A phenylalanine near the N-terminus of KhpA, a bacterial RNA-binding protein, sits in the middle of the site considered here. It belongs to a largely nonpolar helical surface with charged residues at its edges, and the binder is a 93-residue minibinder. All structures are computed, as is every judgment of whether a substitution strengthens, weakens or preserves binding; nothing is measured.

Target sequence: MKDFVEYAVRALVDLPDEVSVEETVGEHEMAYRVKVHPTDLGKVIGRQGRTIQSLRGLLSGAAARQGKRGALELIEPPEGVPSGNGIAAS

Starting binder: SNYTIVPEPGLSEEELDRLHREYSKKIVELLKEMEKYVERSKKSKAIRKRNSEFISVAKKVFAEFLKQGEIDVEFVKEFHNLLMAAYNKWKSQ

The two are predicted to dock like this:
């Protein structure tokens, strides 16, 4: 599943080289942490969230066949710039 | 458990098996269509290779799912949906 998630996300985005997927398999859980370039977040989510829901559904089914729960997190971009209160005191 | 055994959506095992096979056929045909699209595409070699690699991985995942012999209508519907999302993106580029 990790390879599929990785290649599927790469197929959906404009900056595929910025895609990474981290798989963590526990006793009761299979978790996938997906990073993409911030400008590609909407492309992974899809219209009305349909694309990410399909990906989550696939992971849920795969995990259930192993008696586990599937989870997918789309990692938020790095924190944005500070609030813009940067006073350039001279 | 001492409750309702399973909340069935009203579909029999025969109906679930039929839907599973219908979507599996749709997935096979979609993968073939995607392969033909990549072969005929005038996009860069790097893009064509990346799309071809996705098809290859998708085939492996689907083949592994089929080997398990389980009926899972939700899996095949979501798999088909995801393939369509990728294919539509390729065509819009």
């Amino acid at each position: 599943m990790k390879d599929f998630v990785e290649y599927a996300v790469r197929a959906l985005v404009d900056l595929p080289d910025e895609v990474s997927v981290e798989e963590t398999v526990g006793e009761h859980e299979m978790a996938y942490r997906v990073k993409v370039h911030p400008t590609d977040l909407g492309k992974v989510i899809g219209r009305q969230g349909r694309t990410i829901q399909s990906l989550r559904g696939l992971l849920s089914g795969a995990a259930a066949r192993q008696g586990k729960r599937g989870a997918l997190e789309l990692i938020e971009p790095p924190e944005g710039v500070p609030s813009g209160n940067g006073i350039a005191a001279s | 458990s001492n409750y309702t055994i399973v909340p069935e959506p009203g579909l029999s095992e025969e109906e679930l098996d039929r839907l599973h096979r219908e979507y599996s056929k749709k997935i096979v045909e979609l993968l073939k269509e995607m392969e033909k699209y990549v072969e005929r595409s005038k996009k860069s070699k790097a893009i064509r290779k990346r799309n071809s690699e996705f098809i290859s991985v998708a085939k492996k995942v689907f083949a592994e799912f089929l080997k398990q012999g389980e009926i899972d209508v939700e899996f095949v519907k979501e798999f088909h949906n995801l393939l369509m999302a990728a294919y539509n993106k390729w065509k819009s580029q």

Binder helix 2 lays E53, F54, V57 and V61 along the target helix that carries F4, Y7, A8 and A11. From helix 3, binder F79 and L82 meet target F4 and L58. At the edges, binder D72 forms a salt bridge with target R65, and binder K89 with target D14. This binder is the first lead, and each design is built on the current lead and compared with it.

The binder with F65D, in helix 2, is predicted to bind the target about as avidly as the current lead. The phenylalanine rests against target R65, whereas the aspartate forms a salt bridge with it. Charge pairing seems to be an even trade for aromatic packing here, and F65 stays.

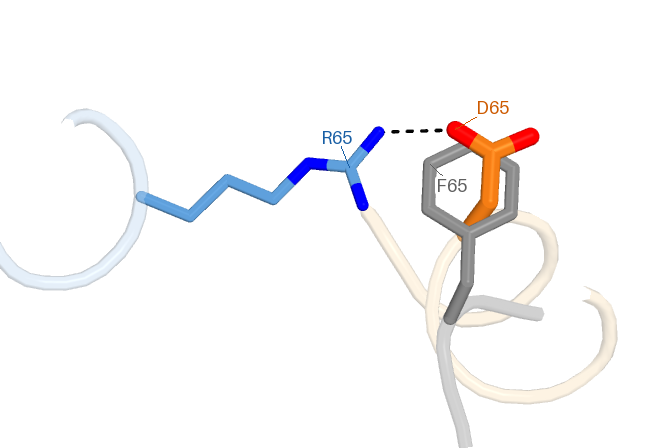
F65D beside target R65, with the old side chain in gray, the new one in orange and target residues in blue. Throughout, dashed lines are the polar contacts of just the one model drawn; the text counts only contacts that most of the models share.

With Q93H, at the binder's C-terminus, the predicted interaction is essentially undisturbed. The glutamine only grazes target D14 and the histidine makes no lasting contact, so the position probably contributes little. The substitution is not kept.

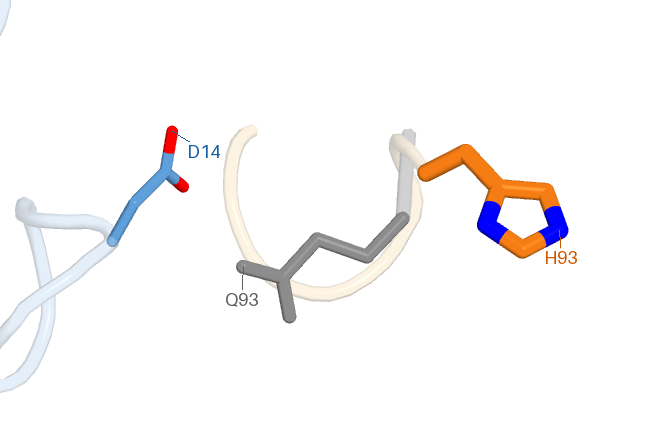
Q93H shown with target D14.

When introduced together, V61K in helix 2 and L82F in helix 3 have little effect on modelled binding. Binder K61 keeps target F4 and adds M1, while F82 leaves target F4, retains L58 and reaches A8, L12, S54 and L55. Elsewhere, binder W90 gains a hydrogen bond to the backbone of target A11, but binder K89 loses its salt bridge to target D14. Gains and losses may cancel, and the lead is unchanged.

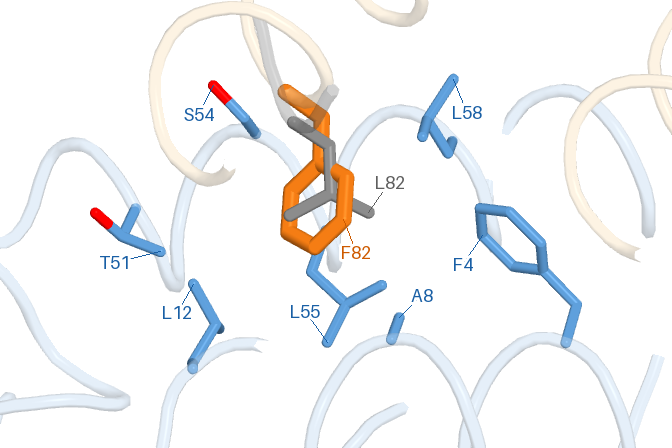
L82F among target F4, A8, L12, S54, L55 and L58.

The next design pairs F54W in helix 2 with L82I; predicted binding is diminished. The tryptophan hydrogen-bonds to the backbone of target Y7 and still touches Y7 and A8, but gives up F4 and A11, and binder E53 loses Y7. The isoleucine exchanges target F4 and L58 for S54 and L55. Poorer coverage of F4 is a plausible cause, though neither substitution can be blamed alone. Both are dropped.

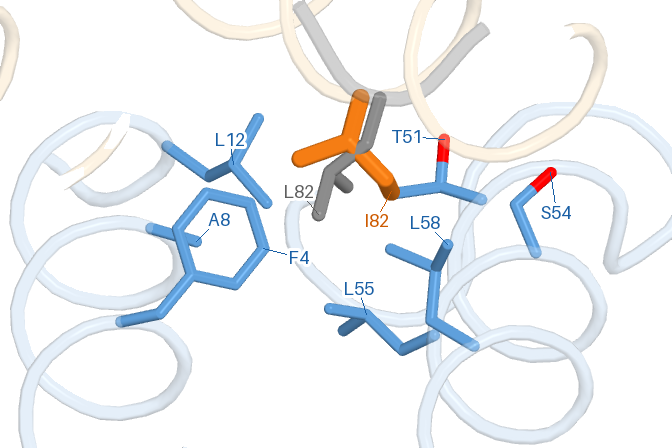
L82I with target F4, S54, L55, L58 and their neighbours.

In the V61Q variant, computed recognition of the target is improved over the current lead. Valine touches only target F4, while the longer glutamine also reaches M1, although binder F54 slips off F4. A side chain with a polar tip may suit the exposed end of the target chain. Lysine has the same reach without a gain, but it comes with a second substitution. V61Q is carried forward.

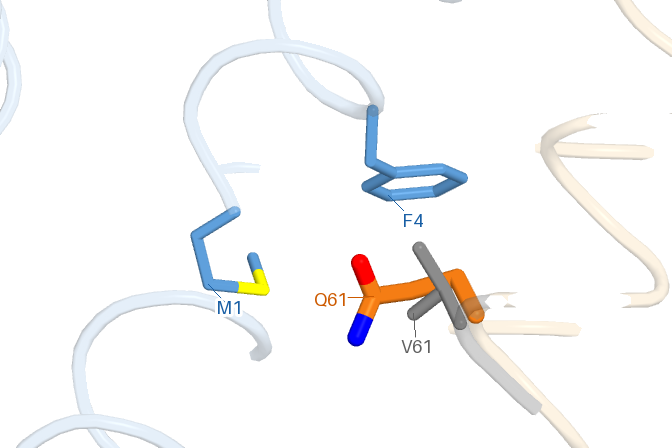
V61Q next to target M1 and F4.

L82W gives a binder predicted to be far looser than the current lead. Leucine lies against target F4 and L58, and with tryptophan the binder cannot be placed reliably on the target. The indole is probably too large for the space, though there are no dependable contacts to confirm this. L82 stays.

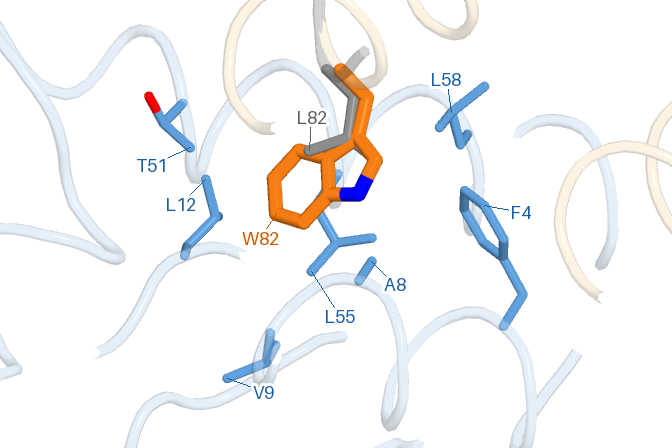
L82W with target F4, A8, V9, L12, T51, L55 and L58.

The binder with F54M is expected to bind less avidly than the current lead. The phenyl ring spans target Y7, A8 and A11, whereas methionine holds only Y7. Binder L82 picks up target S54 and L55, evidently without making up the difference. A phenyl ring appears to cover this stretch of helix better than a flexible chain, and F54 is retained.

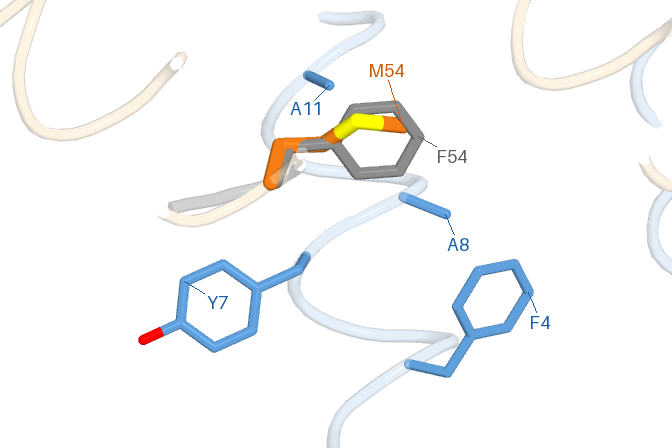
F54M against target F4, Y7, A8 and A11.

Due to A58G, in helix 2, the modelled interaction is undermined. Both alanine and glycine merely brush target F4, so the contacts do not explain the loss. Glycine generally destabilizes helices, and it may loosen the segment that presents binder F54 and Q61. The alanine remains.

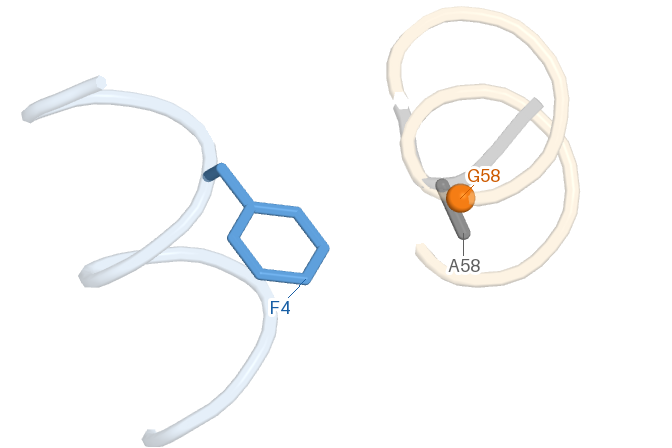
A58G near target F4.

When introduced into helix 2, E53W impairs predicted binding. Glutamate and tryptophan each lean on target Y7, and the larger ring finds no further partner. The contacts give no clear reason, but a charged, helix-friendly residue may fit the rim of the interface better than a bulky aromatic one. The design is set aside.

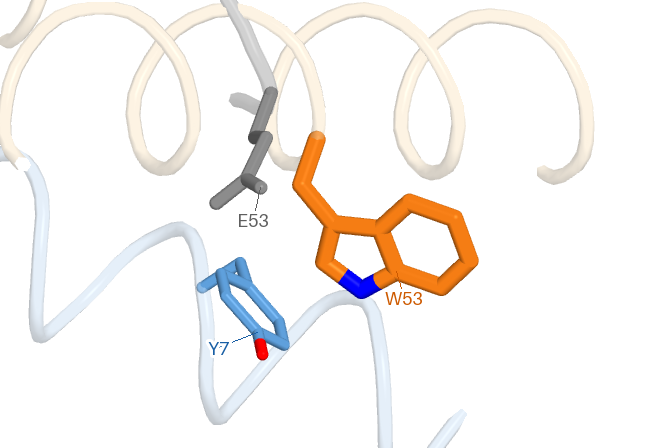
E53W alongside target Y7.

Another design combines Q61V with A85Q in helix 3; computed binding is greatly diminished. Returning to valine forfeits target M1. Binder A85 scarcely reaches target L12 and T51, while Q85 sits against T51 and hydrogen-bonds to it. The reversal of V61Q probably explains part of the loss, and the size of the drop suggests that A85Q also costs something, although it is not tested alone. Neither is kept.

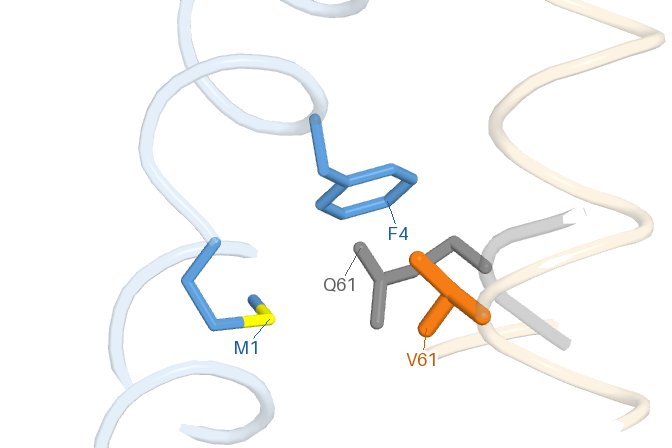
Q61V shown with target M1 and F4.

In the variant with F79I and K89Q, both in helix 3, predicted recognition is about equal to that of the current lead. Isoleucine keeps target L58 but loses F4. Binder K89 touches target L12, V13 and D14, with a hydrogen bond to the V13 backbone and a salt bridge to D14; glutamine turns instead to target K43 and bonds to its backbone. New contacts from binder A85 to target T51 and from binder W90 to target A11 may compensate. The lead keeps F79 and K89.

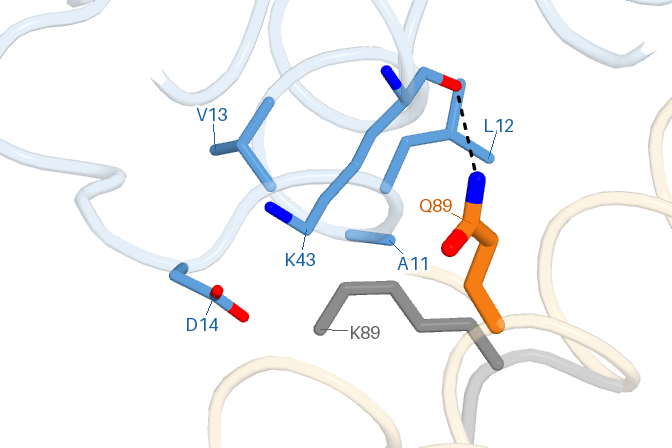
K89Q with target A11, L12, V13, D14 and K43.

E70N, in the loop between helices 2 and 3, leaves expected affinity on par with the current lead. Either residue hydrogen-bonds to target R65 through its own backbone, which would explain why removing the negative charge matters so little. The substitution is not adopted.

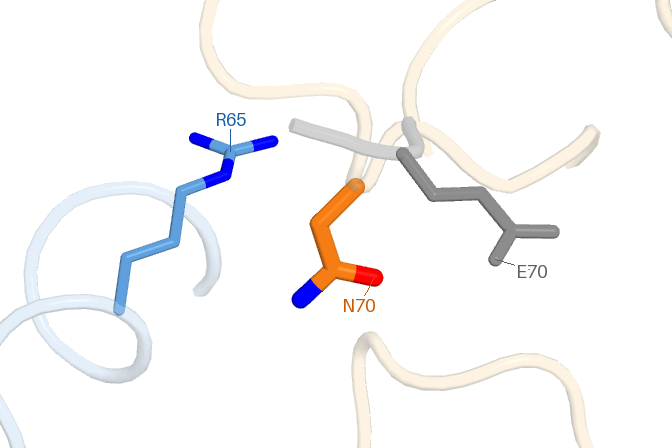
E70N next to target R65.

The binder with A58R is predicted to bind far less avidly than the current lead. Alanine lies just within reach of target F4, and with arginine no trustworthy arrangement of the complex emerges. A long, charged side chain probably finds no room beside that nonpolar ring. Taken with the glycine result, this suggests a need for a small residue that supports the helix, and A58 is kept.

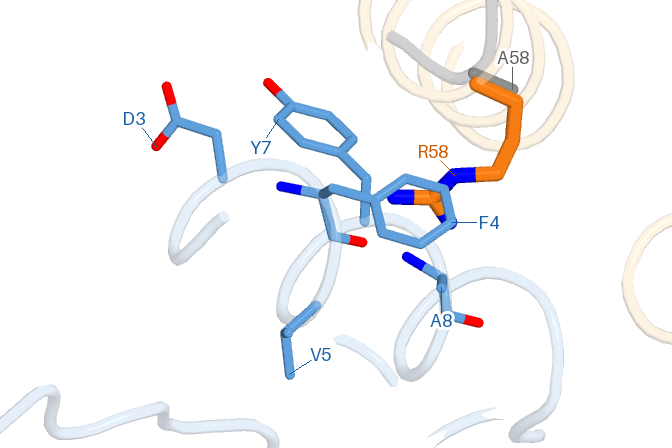
A58R, overlaid on the earlier design's pose, with target D3, F4, V5, Y7 and A8.

Due to E70V and A86V together, the computed interaction is greatly reinforced. In the loop, V70 replaces the backbone hydrogen bond to target R65 with packing against that residue. In helix 3, A86 hardly reaches target A11 and L12, whereas V86 settles against both, and binder F65 also gains target A62. Added nonpolar contact at both ends of the site is a likely explanation, but the share of each valine is unknown. Both are carried forward.

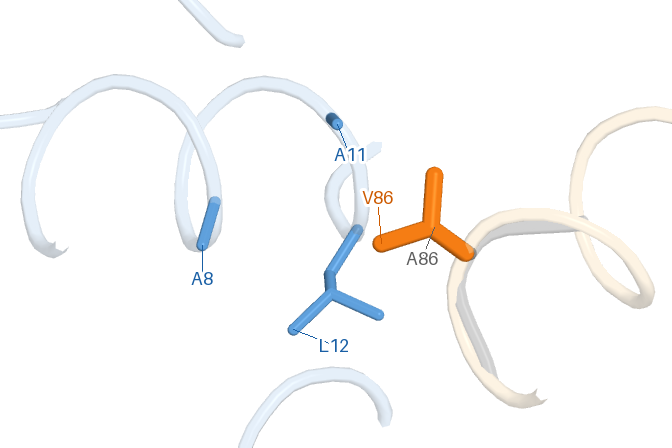
A86V with target A8, A11 and L12.

When introduced into helix 3, E78D has no appreciable effect on modelled binding. The shorter aspartate still lies against target S54 and L58 but lacks the glutamate's hydrogen bond to S54. That bond seems to be worth little in this design, perhaps because water competes for it. E78 remains.

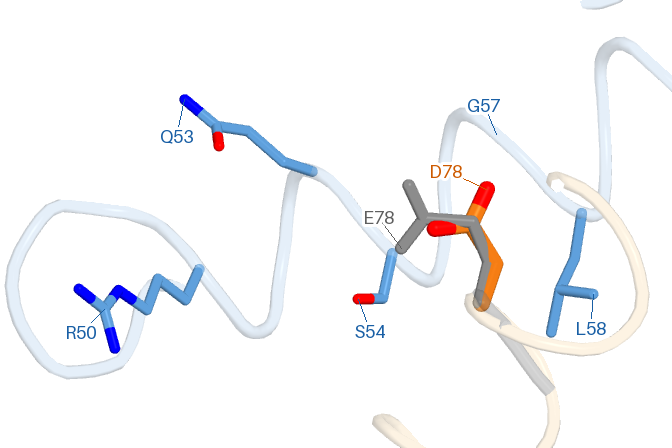
E78D near target R50, Q53, S54, G57 and L58.

The following design carries F75L, also in helix 3; predicted binding is preserved. Leucine meets target L58, G61 and R65 just as phenylalanine does, so an aromatic ring appears unnecessary here. Binder Q61, F65 and Q68 gain contacts with target M1, L58 and R65 respectively, with no net benefit. The lead keeps F75.

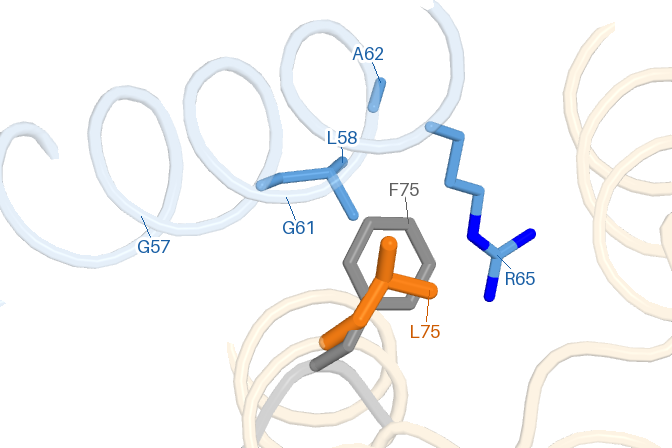
F75L among target G57, L58, G61, A62 and R65.

In the L82V variant, modelled recognition of the target is improved over the current lead. Valine keeps target F4 and L55 and trades L58 for S54. Across the interface, binder F54 and A58 close on target F4 and binder V57 reaches target D3, while binder F65 and F75 give up some peripheral contacts. The smaller side chain may let helix 2 sit more snugly on the target, which would also fit the large loss with tryptophan and the absence of any gain in the paired designs with phenylalanine or isoleucine. L82V is carried forward.

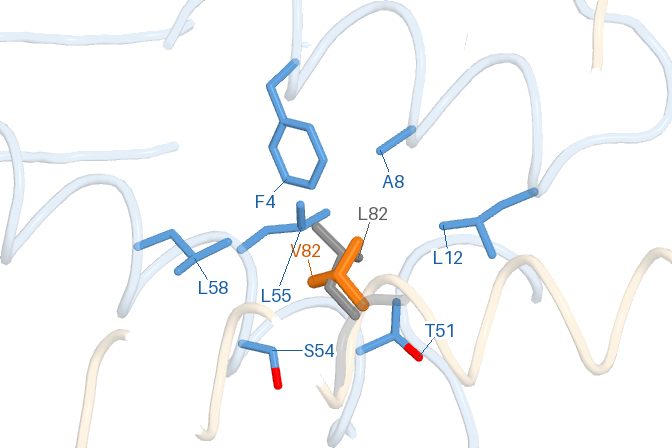
L82V with target F4, A8, L12, T51, S54, L55 and L58.

Combining E78D with W90M, near the end of helix 3, gives a binder expected to be looser than the current lead. Aspartate again keeps target S54 and L58 without the hydrogen bond, and neither residue at binder position 90 holds a stable contact. Binder A85 gains target T51, but binder D72 loses its salt bridge to target R65, binder F75 leaves target M1, and binder K89 loses a hydrogen bond to the target L12 backbone. Since E78D alone is neutral in the previous lead, an indirect effect of W90M is plausible, though unproven. Both are dropped.

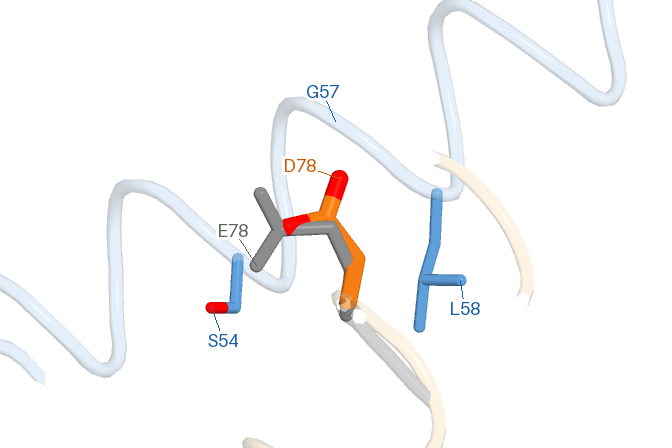
E78D beside target S54, G57 and L58.

The binder with F54M and K89L is predicted to bind less avidly than the current lead. Methionine retains target Y7 and A8 but loses F4 and A11. Leucine still touches target L12, yet it cannot make the lysine's salt bridge to D14 or its hydrogen bonds to the L12 and V13 backbone. A new contact from binder L83 to target F4 apparently falls short of compensating. F54M is already unfavorable alone, so the cost of K89L is uncertain, and neither is adopted.

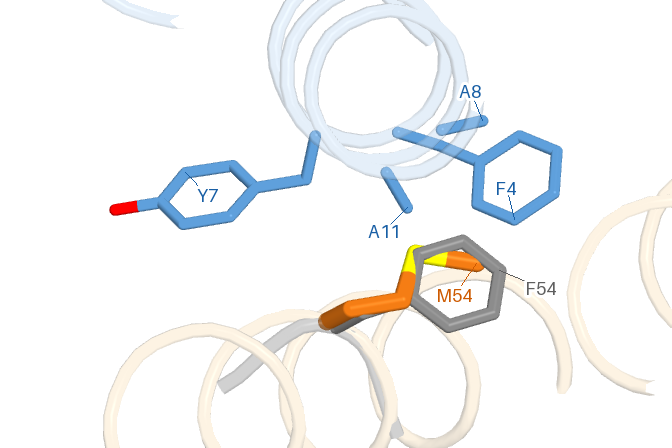
F54M shown with target F4, Y7, A8 and A11.

The best design of the series carries V61Q, E70V, L82V and A86V. It is predicted to bind far better than the starting binder, and its interface is modelled with confidence.

Final binder: SNYTIVPEPGLSEEELDRLHREYSKKIVELLKEMEKYVERSKKSKAIRKRNSEFISVAKKQFAEFLKQGVIDVEFVKEFHNVLMAVYNKWKSQ

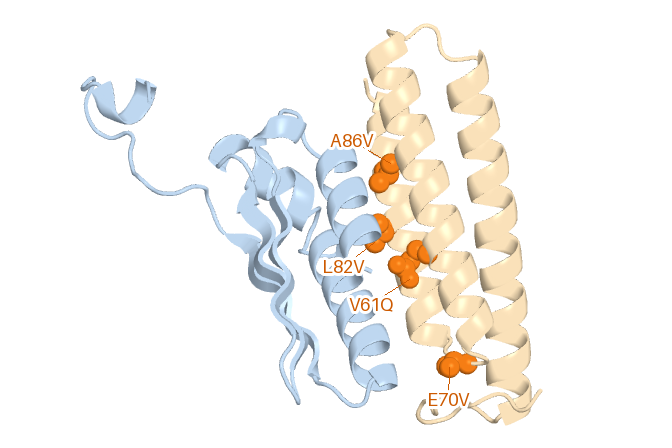
The final complex, with the target in pale blue, the binder in pale orange and the side chains that differ from the start as orange spheres.

The predictions favor a binder that surrounds target F4 with closely fitted, mostly nonpolar side chains. On binder helix 2, that means phenylalanine at 54 to span target F4, Y7, A8 and A11, valine at 57, a small alanine at 58, and glutamine at 61, which in the final model also hydrogen-bonds to the backbone of target M1. On helix 3, binder F79 bridges target F4 and L58, valine is preferred to leucine at 82, and either phenylalanine or leucine serves at 75. Valines at binder positions 70 and 86, the first against target R65 and the second against target A11 and L12, are strongly favored as a pair.

Polar contacts frame this core: binder Q68 and D72 engage target R65, binder E78 bonds to target S54, and binder K89 pairs with target D14. The last two appear more negotiable than the core, since some designs lose them without a predicted penalty. The predictions argue most strongly against bulk in the middle of the site, namely tryptophan at binder position 82 and arginine at 58. They also disfavor glycine at 58, methionine at 54, tryptophan at 53, and glutamine at 85 combined with valine at 61. On this surface, a side chain sized to the available space is expected to serve better than a larger one.